Mutating a nanobody against a HicA family toxin

A glutamate at the end of a helix presents its negative charge within a site made of that helix, adjoining strands and several loops. The site belongs to the target, an addiction module toxin of the HicA family from Microbacteriaceae, and the binder is a nanobody (VHH) of 125 residues. All structures and binding changes here come from a computational model that evaluates predicted interfaces, and none is measured.

Target sequence: MVKEVKQREVERVLAAEGWILARTKGGHNVWKSPDGESLAIPTHGTVSPGVVRQVLKRVPGAPERWR

Starting binder sequence: EVQLLESGGGLVQPGGSLRLSCAASGFTFSDYFMSWVRQAPGKGPEWVSGITRRGNYPYYARSVKGRFTISRDNSKNTLYLQMNSLRAEDTAVYYCARRPTKPVRYDGPLYFDYRGQGTLVTVSS

Computed backbone of the complex, before any changes:
Amino acid sequence: MVKEVKQREVERVLAAEGWILARTKGGHNVWKSPDGESLAIPTHGTVSPGVVRQVLKRVPGAPERWR
Amino acid sequence: EVQLLESGGGLVQPGGSLRLSCAASGFTFSDYFMSWVRQAPGKGPEWVSGITRRGNYPYYARSVKGRFTISRDNSKNTLYLQMNSLRAEDTAVYYCARRPTKPVRYDGPLYFDYRGQGTLVTVSS
């Protein structure tokens, strides 16, 4: 069962897997993949299970422990 | 100290192939997303390709997709770029580049903290 994850941890994984923090908009950090795909990460300290599932789906190296 | 040393460049005819290598030292290579960046004469740098820390997922710029293959061998601390079907517009100095692991705002895929001195690829008749 996917649980919420701290924002800091999610964003460290994104950076380590080659994604780039492009901008902050409307309470979210917008991340871009190396080839231009976007993900929005909430800036409120934790990331909901729904958003964590999107990271797991789109980021090949996302940690298995989040599942 | 972080060192990245590119090799394998040279003069090749259109349609030809070259394989670039980048020897890495001074850091834990397998902890880093790695990229190839190129710079053509008189132009700004262009991101070419990148690869995940484990080597299991490659990314490509549209201009090279289907012609170039990025790979890495973490046991040899080496990054590779196989370039096939080369065109004159691929002429550039090619750099191996290391991506920082900490989140920092940046606009575009040219985000890196170290690069090598480059290897020249010339595609000409």

Numbering runs sequentially along each chain rather than by an antibody scheme. In the starting complex, the binder's CDR1, CDR2 and framework residue W47 face target A16 to G18 and the target loops carrying P34, D35 and P60. CDR3 covers the target helix and the strand that begins at I20. Each round is compared with the parent sequence, the best design so far, and a mutation is carried forward only if it improves on that sequence.

The first round tests Y59K in CDR2, where the tyrosine rests against target P34 and D35. In this mutant, predicted target binding is greatly diminished. The model finds no reliable pose, so no contacts can be assigned to the lysine. A positive charge could in principle pair with target D35, but it apparently cannot replace a flat ring lying against a proline.

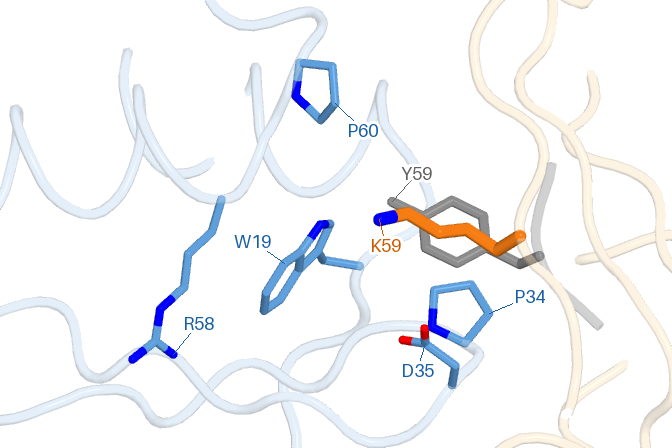
Binder mutation Y59K is shown near target W19, P34, D35, R58 and P60, with the old side chain in gray, the new one in orange and target residues in blue. Each close-up shows one of several predicted models, with close polar atoms joined by dashes; the text counts only contacts that most of the models share.

Y59T replaces the same ring over target P34 and D35 with a small residue that still carries a hydroxyl. Per the model, Y59T probably lowers affinity for the target sharply. The binder's placement is again uncertain. Threonine holds its hydroxyl close to the backbone and likely falls short of the loop that tyrosine covers.

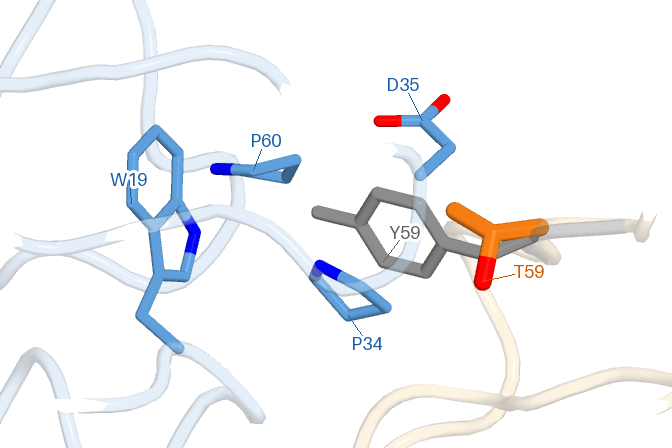
Y59T is overlaid on the parent pose beside target W19, P34, D35 and P60.

The next round introduces T101R in CDR3, where the threonine only grazes target R12, A15 and A16. If this mutation were made, binding to the target would probably be improved, and T101R enters the parent sequence. The arginine makes equally slight contact with the same residues. Elsewhere, binder Y106 gains packing on target I20, while binder R105 loses its packing on target L21. A small adjustment of CDR3 may contribute, but the contacts at position 101 do not explain the gain.

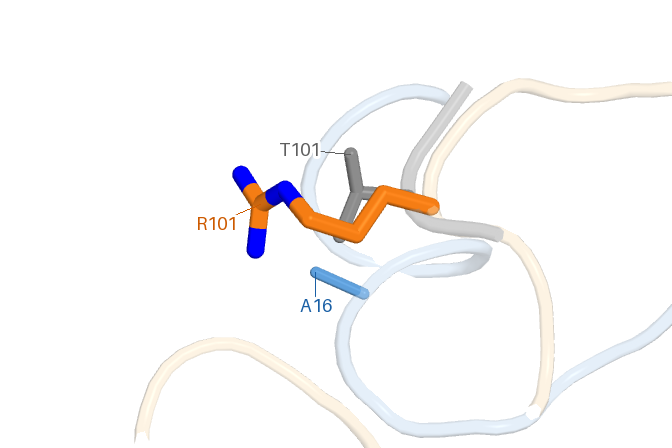
T101R is shown beside target A16.

R53K alters a CDR2 arginine that forms a salt bridge with target E17, lies against target A16 and hydrogen bonds to the A16 backbone. The mutant shows greatly diminished target binding in the model. Lysine only brushes A16 and E17, and binder R99 loses its packing on target G18, although binder R105 regains target L21. Charge alone seems insufficient here, probably because the longer arginine, with its branched guanidinium group, can engage a carboxylate and a backbone carbonyl together.

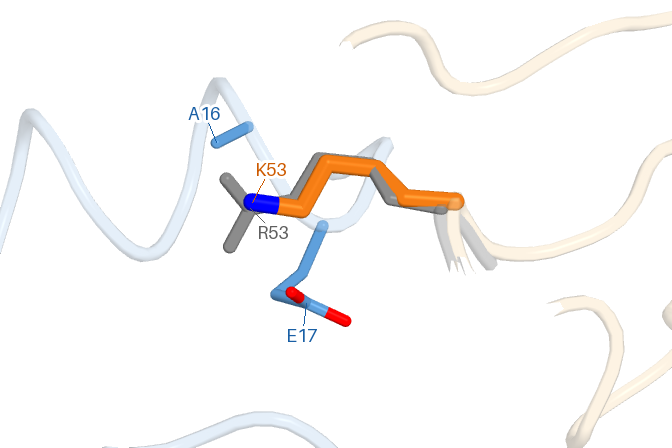
R53K is shown with target A16 and E17.

R101S puts a small polar residue in place of the CDR3 arginine that skims target R12, A15 and A16. According to the model, R101S probably lowers affinity, so R101 stays. Serine has the same marginal contacts, which leaves the difference unexplained. Arginine outperforms both threonine and serine, so a longer-range effect of its charge or an influence on loop shape is possible.

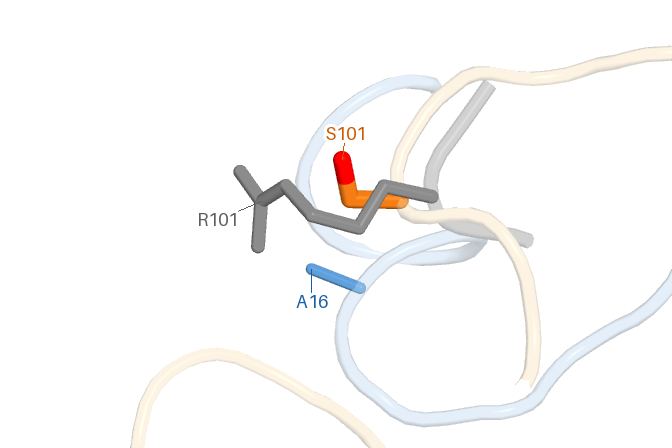
R101S is shown beside target A16.

R53I places a branched hydrocarbon where the binder's arginine pairs with target E17 and both packs and hydrogen bonds at target A16. With this mutation, binding would probably be severely compromised. Isoleucine retains the packing against A16 but makes neither polar interaction, and binder R99 again loses its packing on target G18. Nonpolar contact with the end of the helix appears to be a poor substitute for the arginine's polar bonds.

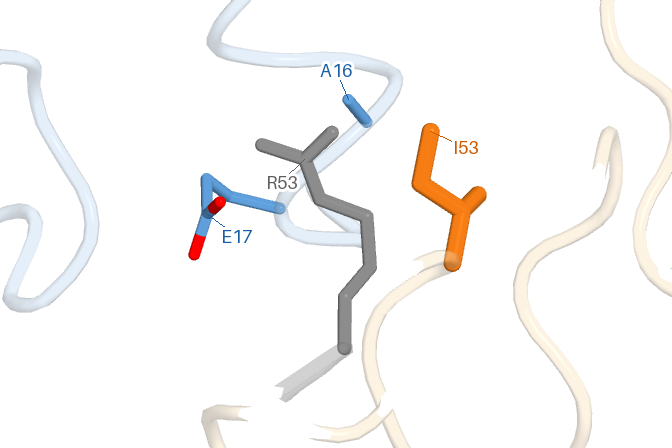
R53I is shown with target A16 and E17.

Y57R changes a CDR2 tyrosine that leans on target P60. In this mutant, predicted target binding is enhanced, and Y57R joins T101R in the parent sequence. The arginine keeps the contact with P60 and adds a salt bridge to target D35. Binder R53 also gains packing on target E17, while binder Y106 and Y111 lose theirs on target I20. The likely benefit is that a long side chain can still lie along the proline while its charged tip reaches a nearby acid.

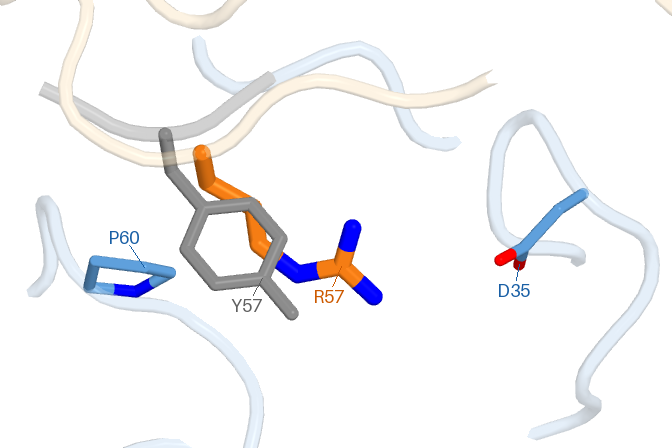
Y57R is shown with target D35 and P60.

F33K falls in CDR1, where the phenylalanine sits against target E17, G18 and P34. The model indicates that F33K probably lowers affinity by a wide margin. No dependable pose emerges. The ring spans the helix end and the neighboring loop, and a flexible, charged chain presumably cannot fill that space, even with an acidic residue close by.

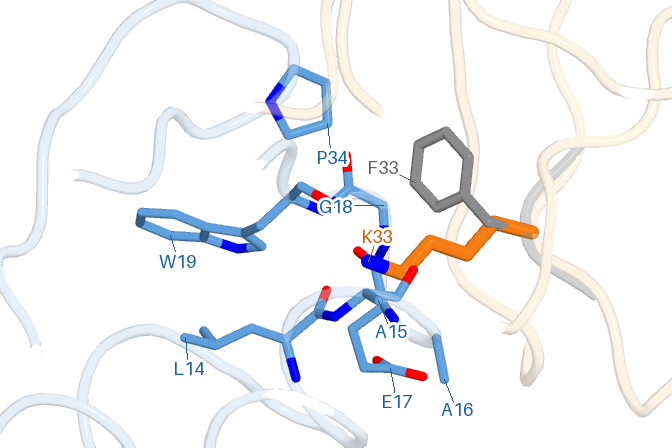
F33K is overlaid on the parent pose near target L14 to W19 and P34.

T52R lengthens a CDR2 residue that touches target E17. If T52R were made, binding would probably be badly compromised. The model cannot place this binder with confidence. Target E17 already pairs with binder R53, and a second arginine may crowd that pair or repel its positive neighbor.

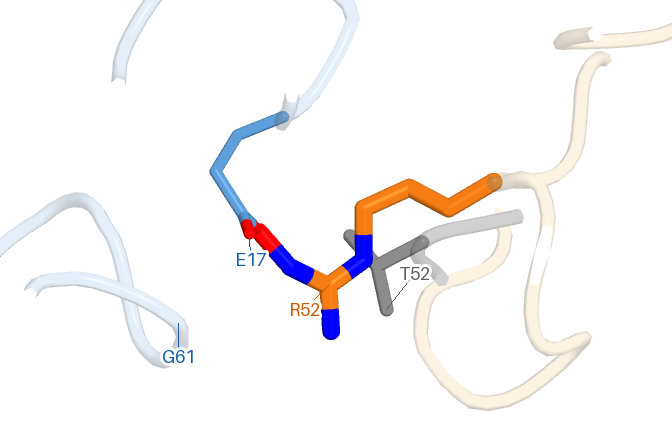
T52R is shown with target E17 and G61.

F33P exchanges the binder's aromatic contact with target E17, G18 and P34 for a compact aliphatic ring. Computed target binding for the mutant is greatly diminished, and its pose is unresolved. Proline has much less reach than phenylalanine. It also restricts the backbone and removes an amide hydrogen, so distortion of CDR1 may add to the loss of packing.

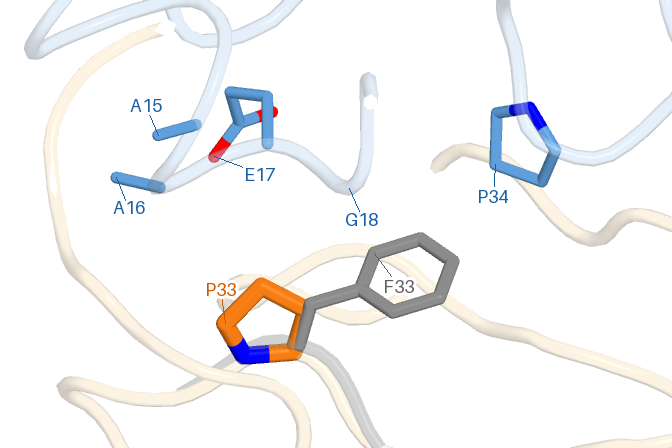
F33P is overlaid on the parent pose near target A15 to G18 and P34.

P103E introduces an acid into CDR3, where the proline nestles against target E11, A15 and W31. Per the model, P103E probably lowers affinity for the target. The glutamate makes only glancing contact with target L21, and the pose shifts. Binder W47 now meets target D35, binder Y59 hydrogen bonds to the backbone of target E17, and binder Y106 meets target I20. In exchange, binder F33 loses its packing on target E17, as does binder R53 on target A16 and E17. Proline likely supplies both loop rigidity and a nonpolar surface for the tryptophan, whereas glutamate may be repelled by target E11.

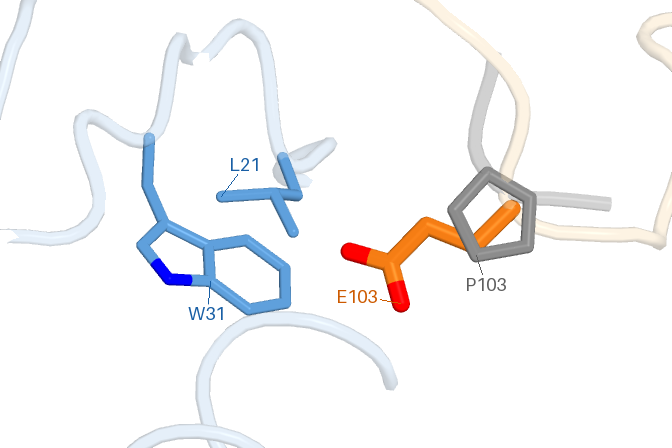
P103E is shown with target L21 and W31, with the parent binder overlaid on the mutant pose.

R53L replaces the binder arginine that, in the current parent sequence, lies against target A16 and E17 and forms a salt bridge with the latter. With leucine here, binding would probably be severely compromised. The side chain retains only the packing on A16, and a new hydrogen bond from binder R99 to the backbone of target W19 does not compensate. As with lysine and isoleucine, the salt bridge is absent, making its loss the likeliest common cause.

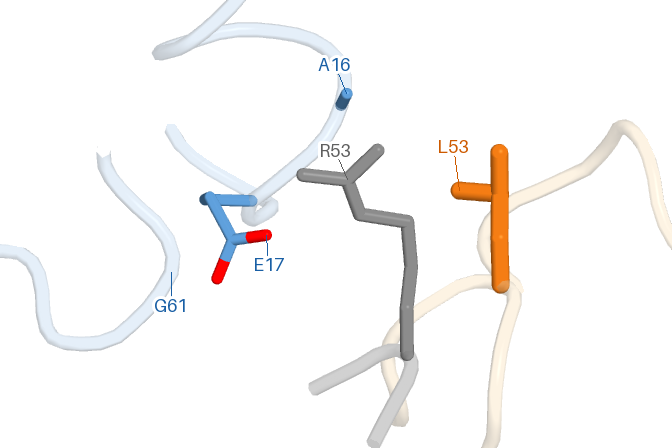
R53L is shown with target A16, E17 and G61.

F33E puts a negative charge where the CDR1 ring meets target E17, G18 and P34. The mutant's predicted target binding is sharply diminished. The model settles on no trustworthy arrangement of the two proteins. Repulsion from target E17 may contribute, but lysine also does poorly at this position, which points to the missing ring as the main problem.

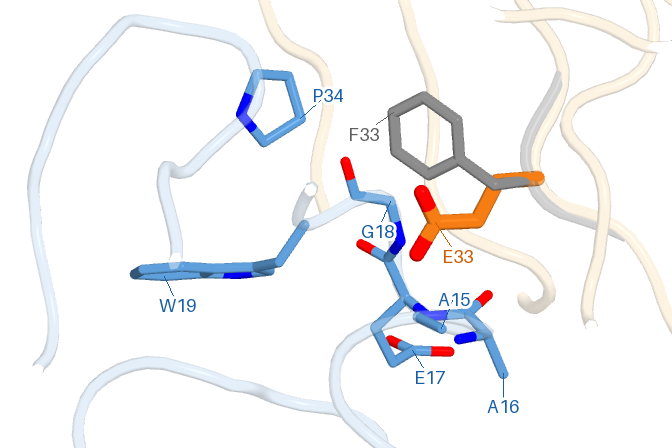
F33E is overlaid on the parent pose near target A15 to W19 and P34.

R99Y alters a CDR3 arginine that hydrogen bonds to the backbone of target G18 and rests on target I20. By the model's estimate, R99Y probably lowers affinity. Tyrosine lies against both residues but lacks the hydrogen bond. Binder Y111 regains target I20, while binder R53 loses its packing on target E17. The added nonpolar contact seems to be worth less than a donor directed at the target backbone.

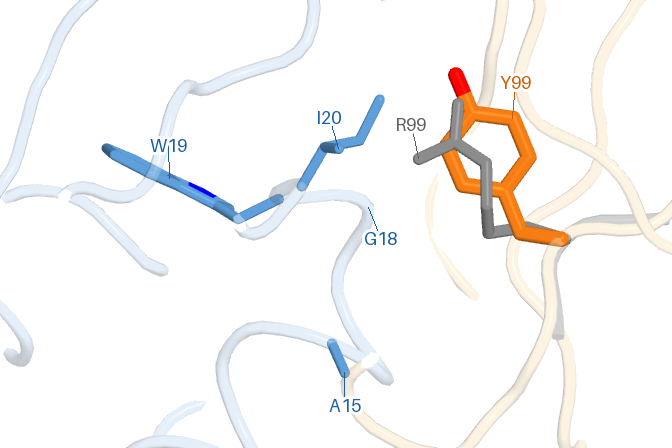
R99Y is shown with target A15, G18, W19 and I20.

F33L keeps a hydrophobic side chain at the binder position facing target E17, G18 and P34. If this mutation were made, binding would probably be heavily compromised. Leucine only skims target A16, E17 and G18. Binder Y59 gains a hydrogen bond to the backbone of target E17 and contact with target S33, but packing is lost between binder R53 and target E17, and between binder P103 and target A15 and W31. The size and flatness of phenylalanine thus appear to help seat the other loops, which hydrophobicity alone does not achieve.

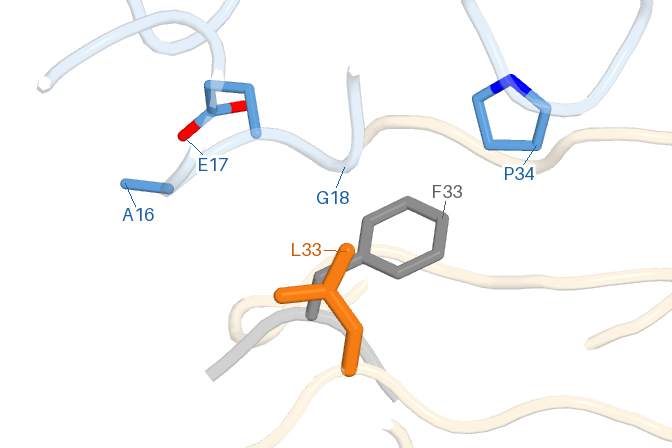
F33L is shown with target A16, E17, G18 and P34.

R99S shortens the CDR3 side chain that reaches the backbone of target G18 and lies on target I20. In this mutant, modelled target binding is diminished. Serine makes no consistent contact with the target and is probably too short to span the gap. Both replacements at position 99 lose the backbone hydrogen bond, which supports a role for that bond.

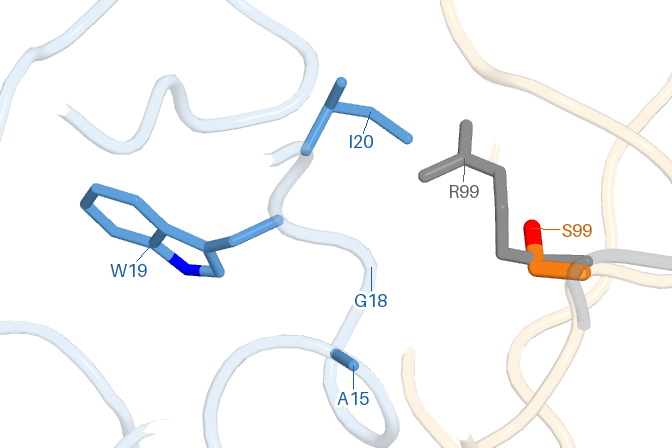
R99S is shown with target A15, G18, W19 and I20.

Y59G removes the CDR2 side chain that covers target P34 and D35. Per the model, Y59G probably lowers affinity steeply. There is no reliable pose from which to read new contacts. Glycine may loosen the backbone, but loss of the ring is the simpler explanation because it also accounts for lysine and threonine.

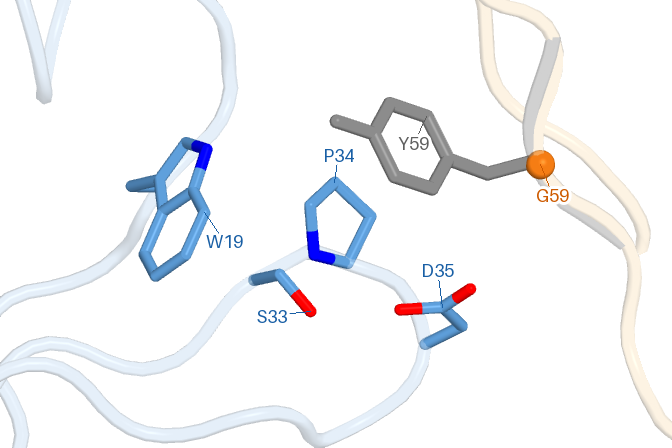
Y59G is overlaid on the parent pose beside target W19, S33, P34 and D35.

Y106F removes the hydroxyl from a CDR3 residue whose backbone hydrogen bonds to the backbone of target L21. With this mutation, binding would probably be about the same, and the parent sequence keeps Y106. Phenylalanine makes the same bond. This fits an interaction between main chains, to which the hydroxyl likely adds little.

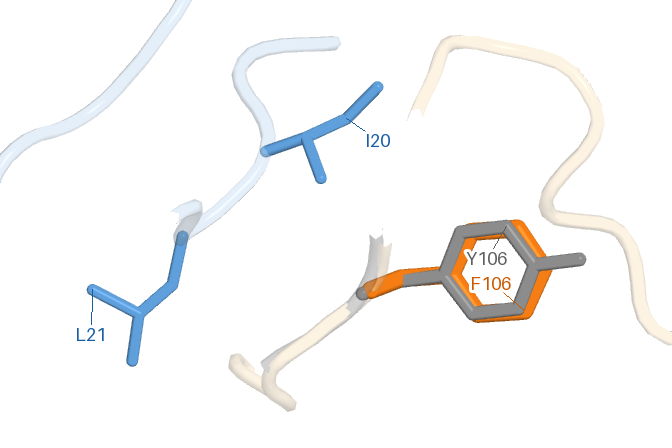
Y106F is shown with target I20 and L21.

Y59S substitutes a short hydroxyl side chain for the binder's ring on target P34 and D35. Predicted target binding of the mutant is greatly diminished, and its position on the target is uncertain. Serine, like threonine, suggests that a hydroxyl is of little use here without the aromatic ring that carries it.

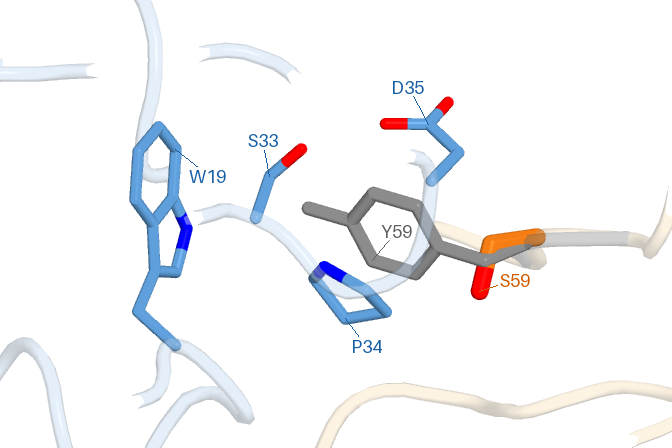
Y59S is overlaid on the parent pose beside target W19, S33, P34 and D35.

The best design overall carries Y57R and T101R. Its predicted binding is far better than that of the starting design, and its interface is modelled with confidence.

Final binder sequence: EVQLLESGGGLVQPGGSLRLSCAASGFTFSDYFMSWVRQAPGKGPEWVSGITRRGNRPYYARSVKGRFTISRDNSKNTLYLQMNSLRAEDTAVYYCARRPRKPVRYDGPLYFDYRGQGTLVTVSS

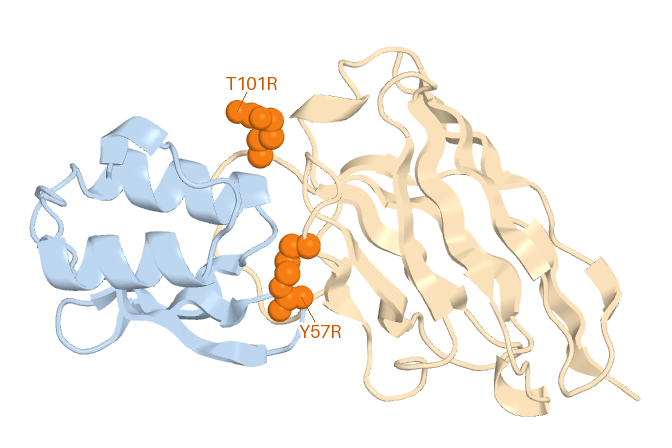
The whole final complex is shown with the target in pale blue, the binder in pale orange and the side chains changed by Y57R and T101R as orange spheres.

The predictions favor a binder that places aromatic rings around target P34 and reaches the nearby polar groups with arginines. Binder F33 spans target E17, G18 and P34, and binder Y59 covers target P34 and D35. Every replacement tried at either position carries a large predicted cost, although no other aromatic residue is tested. Binder W47 also touches target P34 but is never varied. Arginine is preferred at binder position 53 for the salt bridge with target E17, at 57 for pairing with target D35 while lying on P60, and at 99 for the hydrogen bond to the backbone of target G18. It is also preferred at 101, for reasons the contacts do not reveal.

Further along CDR3, the predictions favor keeping P103 against target E11, A15 and W31. Binder R105, also never varied, lies along target L21 to R23 and hydrogen bonds to target T24, while binder position 106 makes its backbone bond to target L21 with either tyrosine or phenylalanine. The changes to avoid, according to the model, are removing the rings at binder positions 33 and 59, exchanging R53 for lysine or an aliphatic residue, giving up the hydrogen bond at 99, and placing glutamate at 103 or arginine at 52. Positive charge near the target's acids appears to help only where the side chain has room and preserves the packing already there.